Tuning a helical minibinder against Immunity protein 22

The target is Immunity protein 22 from Bacillales, or possibly one domain of it: MENPGVMSLWRGNFRTKQSLKEYVEINFDKIGDRIQSKFMRDFNIDFIDYNQDLLESTLIENSTTSLTNLLNGSSYEAEILSQFVEHYREELPETYDSIIRLYDFGYDGEIDEVKFKSGNLIYMGSVVYEEWDE

The starting binder has 66 residues: PSMEEMLKQMEKDFKKLVRELKRRFREEQKAKGGENKEEVKEFREFLRALITPFDRMMHRLYQLAQ

A model of the two together, with the target as the first chain:
């Protein structure tokens, strides 16, 4: 279920902006029922548990090992970058071209990584980005 | 505002309602000392029963706006 002030992070390789867009987009069938995104299906995320408007996905032109480069321009960048760098260090062991950020959502599923024909997506954890006490 | 703008505002307002319902449910569970699994299941079914007809209504309204 939605978790205000918590965000969840994934890193991956998608190669193109269109591939990433198609992976995370929600569609509707002919009668208006939601068609689960591949992202939701791969990580067993129910549409009632998150807000699609709080999903941010970014593909950078050049893949990198740098968390700073991957998270550049993120909402709440200063708050989330320091926490993920503390956990993962600044440099990742491999290069990645994509980041998925889902705000107000704490992922608690058992699936940590999915692999595609030409890429992958790896869950990196959840952090508090904003203290919510109201 | 255009019909499309009115429909987008309706969606925005509905999403806000759903977020508020979730917030109130979380506070109710916290006040009871934690989440009750049966009550969580019932609340999830309530949310699906609320959201699915809304999505279908909006789909039809957007078709009529074309």
């Amino acid at each position: 279920m939605e978790n205000p002030g918590v965000m969840s992070l994934w890193r991956g390789n998608f190669r193109t902006k269109q591939s990433l867009k198609e992976y995370v987009e929600i569609n509707f069938d002919k009668i208006g029922d939601r068609i689960q995104s591949k992202f939701m299906r791969d990580f067993n995320i129910d549409f009632i548990d998150y807000n699609q408007d709080l999903l941010e996905s970014t593909l950078i032109e050049n893949s990198t090992t740098s968390l700073t480069n991957l998270l550049n321009g993120s909402s709440y960048e200063a708050e989330i970058l320091s926490q993920f760098v503390e956990h993962y260090r600044e440099e990742l062991p491999e290069t990645y071209d994509s980041i998925i950020r889902l705000y107000d959502f704490g992922y608690d599923g058992e699936i940590d990584e999915v692999k595609f024909k030409s890429g992958n997506l790896i869950y990196m954890g959840s952090v508090v980005y904003e203290e919510w006490d109201e | 505002p255009s019909m499309e703008e009115m429909l987008k505002q309706m969606e925005k307002d509905f999403k806000k309602l759903v977020r508020e319902l979730k917030r109130r449910f979380r506070e109710e569970q916290k006040a009871k000392g934690g989440e009750n699994k049966e009550e969580v299941k019932e609340f999830r079914e309530f949310l699906r029963a609320l959201i699915t007809p809304f999505d279908r209504m909006m789909h039809r309204l957007y078709q009529l706006a074309q």

The target site is rich in acidic residues, including E2, D33, D46, D49, D53 and D104, with a hydrophobic patch at F47 and I48. The binder's first helix faces the target's N-terminus, D53 and D104. Its second helix covers the patch and the target stretch from F28 to R34.

All structures and binding outcomes here are a computer model's predictions, not measurements. Each trial mutates the best design so far, called the parent, and is compared with it.

1. What does R26->M/R44->E do? Prediction: binding is reduced. In the parent, binder R26 hydrogen-bonds to the backbone of target E2, and binder R44 forms salt bridges with target D46 and D49. The variant cannot be placed reliably on the target. Glutamate facing those aspartates plausibly causes repulsion, though either mutation could contribute.

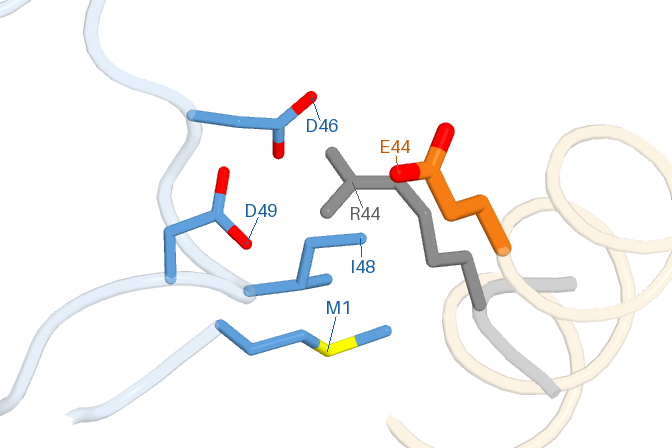
R44->E beside target D46, I48 and D49, with the old side chain gray, the new one orange and target residues blue. These views use one predicted model apiece and draw its polar contacts as dashes; some don't hold up in repeat predictions, and the text doesn't count them.

2. How does T52->K/R56->V fare? Prediction: binding is reduced. On helix 2, the new K52 rests against target F47, while V56 stays near target D33 but cannot keep arginine's salt bridge to it. Binder R19 also loses its bridges to target E2 and D104. The lost charge pairing probably outweighs the added packing.

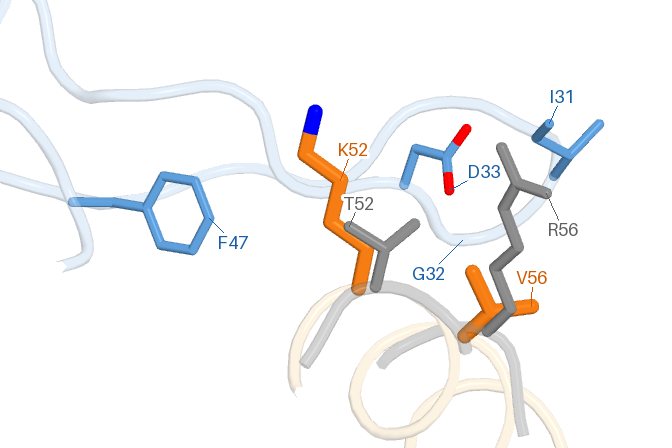
T52->K/R56->V with target I31, G32, D33 and F47.

3. What happens with K15->R? Prediction: the swap reduces binding. Either side chain reaches from helix 1 to pair with target D53, and binder K22 slips away from target M1. These contacts do not clearly explain the result.

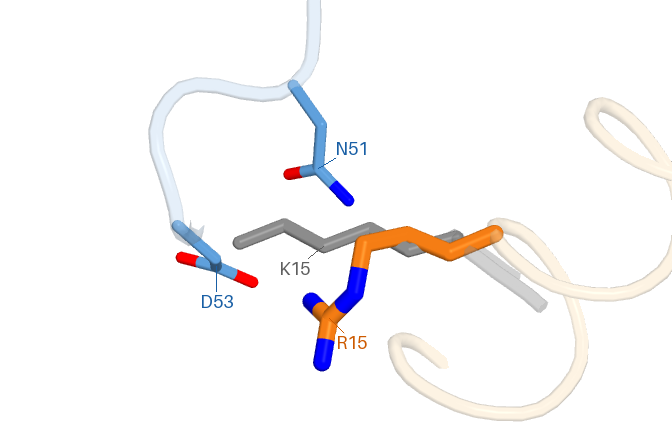
K15->R near target N51 and D53.

4. What about K22->R/R26->M, both on helix 1? Prediction: reduced binding. R22 keeps the salt bridge to target E2 and the hydrogen bond to the target I48 backbone, but loses target M1. M26 only grazes the target's N-terminal loop, and its side chain cannot donate arginine's hydrogen bond. A looser hold on that loop may be the cause.

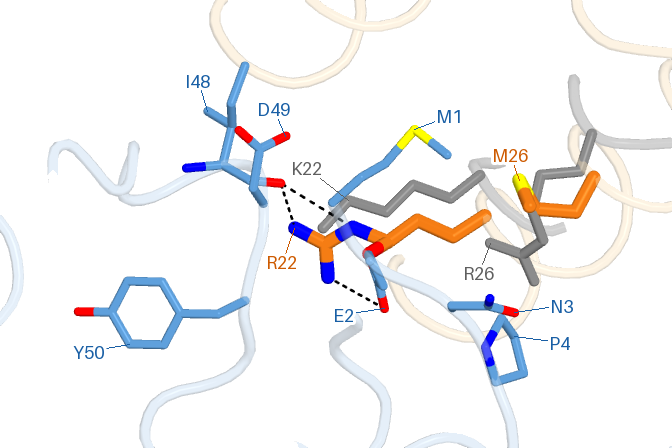
K22->R/R26->M with target M1, E2, N3, P4 and I48.

5. Where does K15->M/R44->A lead? Prediction: binding is reduced. The model finds no dependable arrangement for this complex. Both mutations remove positive charges that paired with target aspartates, D53 for binder K15 and D46 and D49 for binder R44, which suggests that at least one of these charges matters.

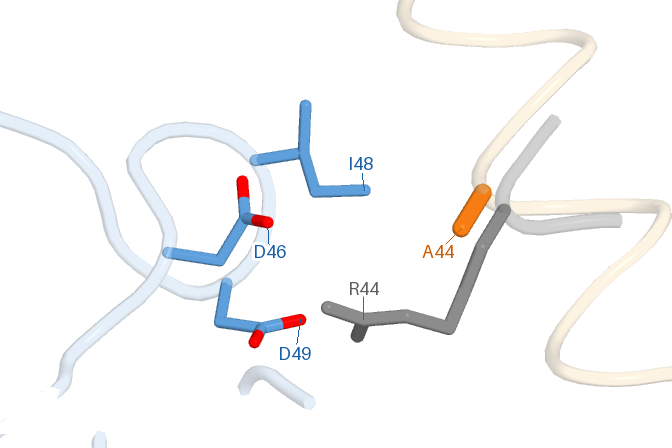
R44->A beside target D46, I48 and D49.

6. What comes of K22->H/R48->Y? Prediction: binding is improved, and this variant becomes the parent. H22 exchanges the salt bridge with target E2 for a hydrogen bond to its backbone, and still bonds to the target I48 backbone. Y48 replaces a salt bridge to target D46 with a hydrogen bond and lies against target F47 as well as I48. Binder L47 now reaches target I48 too. Fuller coverage of the hydrophobic patch may help, but the trial cannot separate the mutations.

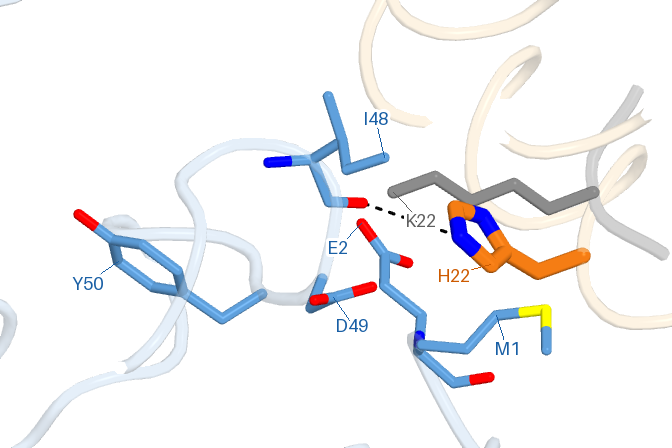
K22->H among target M1, E2, I48, D49 and Y50.

7. How does K41->A/Y48->R compare? Prediction: the pair reduces binding. Binder position 41, on helix 2, makes no lasting target contact either way. R48 regains the salt bridge to target D46 but gives up tyrosine's contact with target F47, possibly a poor exchange in this parent.

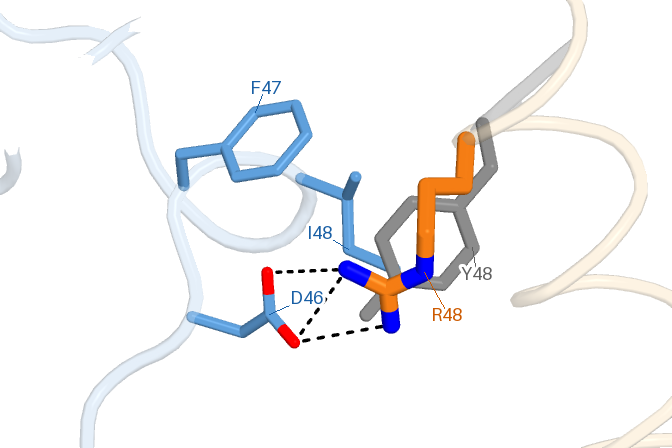
Y48->R with target D46, F47 and I48.

8. What is the effect of R19->K/P53->S? Prediction: improved binding, so both mutations carry forward. K19 keeps the salt bridge to target D104 but leaves target P4, while binder R26 picks up P4 and a salt bridge to target E2. Binder contacts with target M1 fall away. Binder position 53 stays off the interface, although replacing a proline could steady helix 2. Either mutation may be responsible.

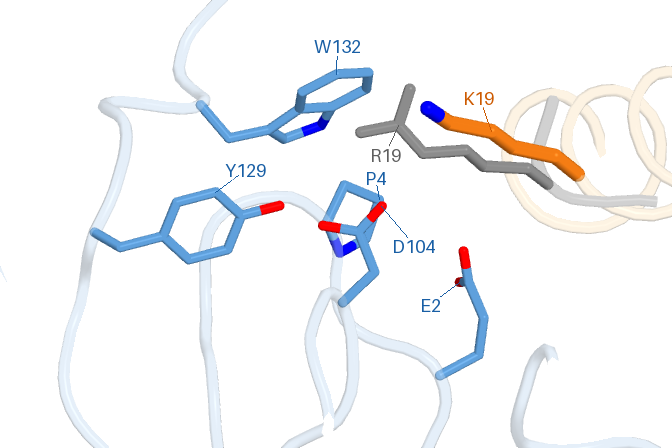
R19->K near target E2, P4, D104 and W132.

9. What does H22->L do? Prediction: binding is sharply reduced. Histidine touches target E2 and hydrogen-bonds to the target I48 backbone, whereas leucine holds no stable contact. Binder L47 also loses target I48. Position 22 seems to need a hydrogen-bond donor, which lysine, arginine and histidine all offer and leucine's side chain lacks.

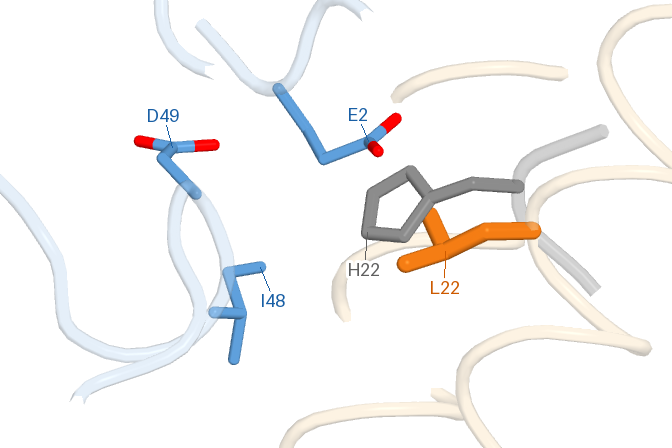
H22->L beside target E2, I48 and D49.

10. And K15->H/K19->N? Prediction: binding is reduced. H15 hydrogen-bonds to target N51 and D53, and N19 to target E2 and D104, but the lysines' salt bridges disappear, as does the one between binder R26 and target E2. These acidic loops appear to prefer charged partners to largely neutral ones.

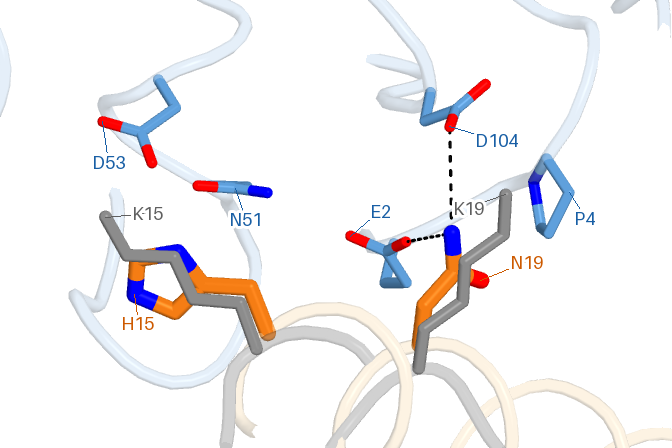
K15->H/K19->N with target E2, N51, D53 and D104.

11. How does R23->Y/R56->F turn out? Prediction: binding is greatly reduced, and the variant's position on the target is uncertain. In the parent, binder R23 has no persistent contact, while binder R56 touches target I31 and pairs with target D33. Losing that charge is the likelier cause, in line with trial 2, though neither trial isolates it.

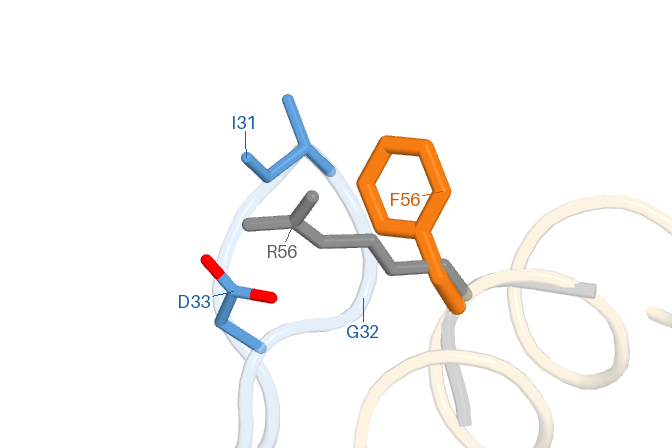
R56->F near target I31, G32 and D33, with the variant overlaid on the parent's pose.

12. What does Y48->R do on its own? Prediction: it improves binding and is kept. In this parent, Y48 lies against target F47 and I48 but no longer hydrogen-bonds to target D46. Arginine preserves that packing and adds a salt bridge to D46. In trial 7 it missed F47, so its value may depend on the accompanying residues, which differ at binder positions 19, 41 and 53.

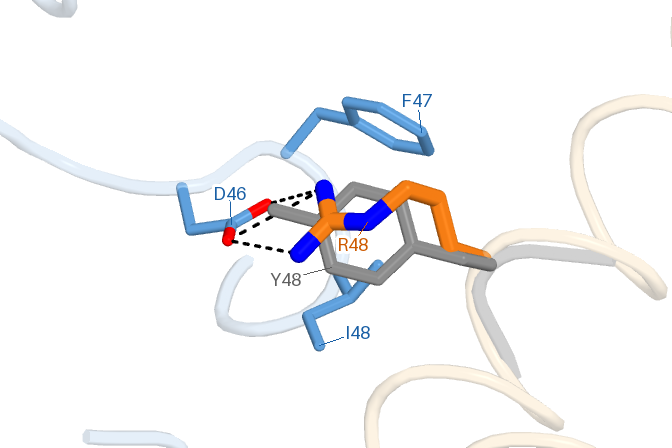
Y48->R beside target D46, F47 and I48.

13. What happens with K30->R on the binder's first helix? Prediction: binding is essentially unchanged, and the parent stays. Both side chains are positive, and neither engages the target consistently.

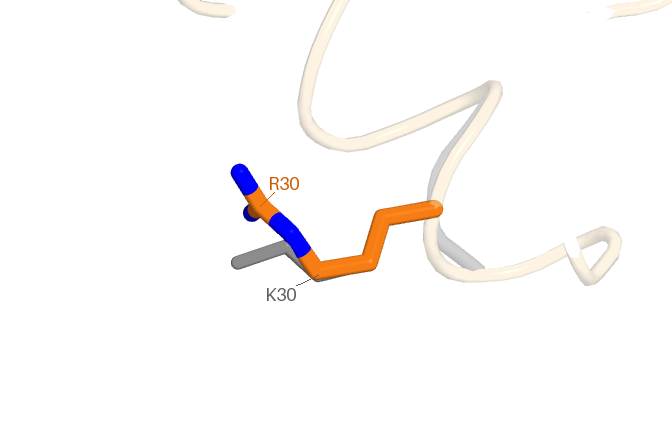
Binder K30->R, with no target residue close enough to draw.

14. What about K16->A/K30->R? Prediction: binding remains about the same, and neither mutation is kept. Binder position 16 has no regular target partner before or after, and R30 merely brushes target E134, apparently too lightly to matter.

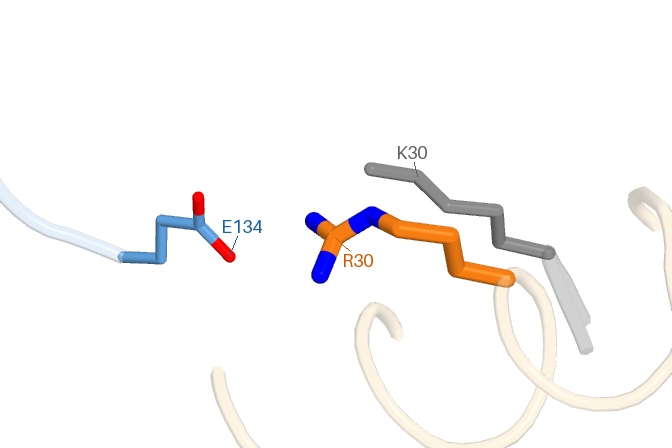
Binder K30->R with target E134.

15. How does K41->A fare alone? Prediction: binding is effectively unchanged, so the parent keeps K41. Neither side chain settles against the target. This hints that the loss in trial 7 came from Y48->R in that earlier parent.

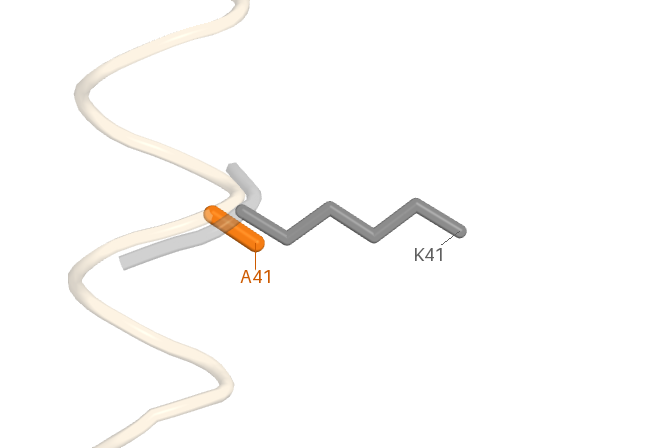
K41->A, with no target residue near enough to show.

16. What comes of I51->Y? Prediction: binding is strongly reduced. Binder I51 sits on target F47 and I48. Tyrosine keeps both and also reaches target R34, while binder R26 trades its salt bridge with target E2 for a backbone hydrogen bond. The larger, more polar ring may fit the patch poorly, but the contacts alone do not explain so large a loss.

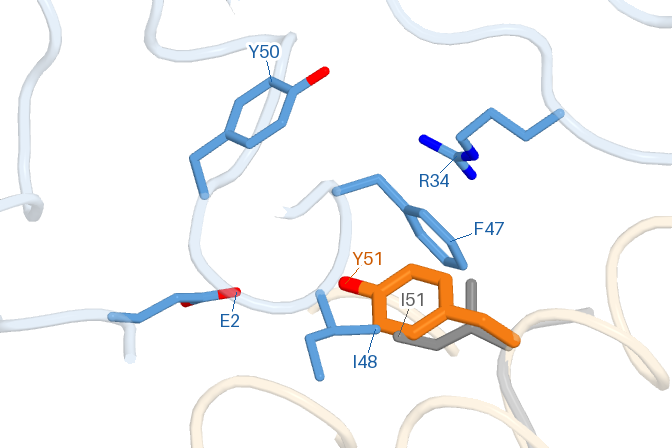
I51->Y among target R34, F47 and I48.

The best design comes from trial 12, and its predicted binding is greatly improved over the start, with a confidently modelled interface. It carries R19->K/K22->H/P53->S, with position 48 back at arginine: PSMEEMLKQMEKDFKKLVKELHRRFREEQKAKGGENKEEVKEFREFLRALITSFDRMMHRLYQLAQ

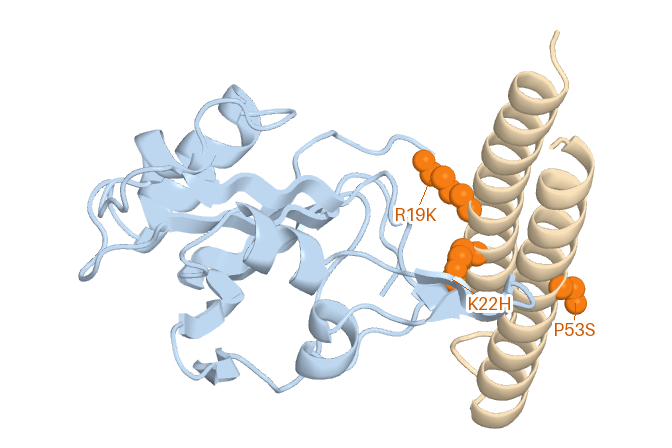
The final complex, with the target pale blue, the binder pale orange and the side chains of R19->K/K22->H/P53->S as orange spheres.

For this target, the predictions favor positive charges around a compact hydrophobic contact. On binder helix 1, that means lysines at 15 and 19 for target D53 and D104, and arginine at 26 for target E2. Histidine at 22 supplies a hydrogen bond to the target I48 backbone.

On helix 2, they favor arginines at 44, 48 and 56, facing target D46, D49 and D33, with binder L47 and I51 covering the hydrophobic patch. Arginine at 48 does best when it also touches target F47. Binder D55 pairs with target R34, and binder H59 bonds to the target K30 backbone, though neither is varied. The benefit of binder K19 and S53 is seen only with the two together.

The predictions argue most clearly against leucine at 22 and tyrosine at 51. They also disfavor variants that neutralize or reverse the charges at 15, 19, 26, 44 and 56, although that evidence comes from paired mutations. Charge alone is no guarantee, since even arginine in place of K15 reduces predicted binding.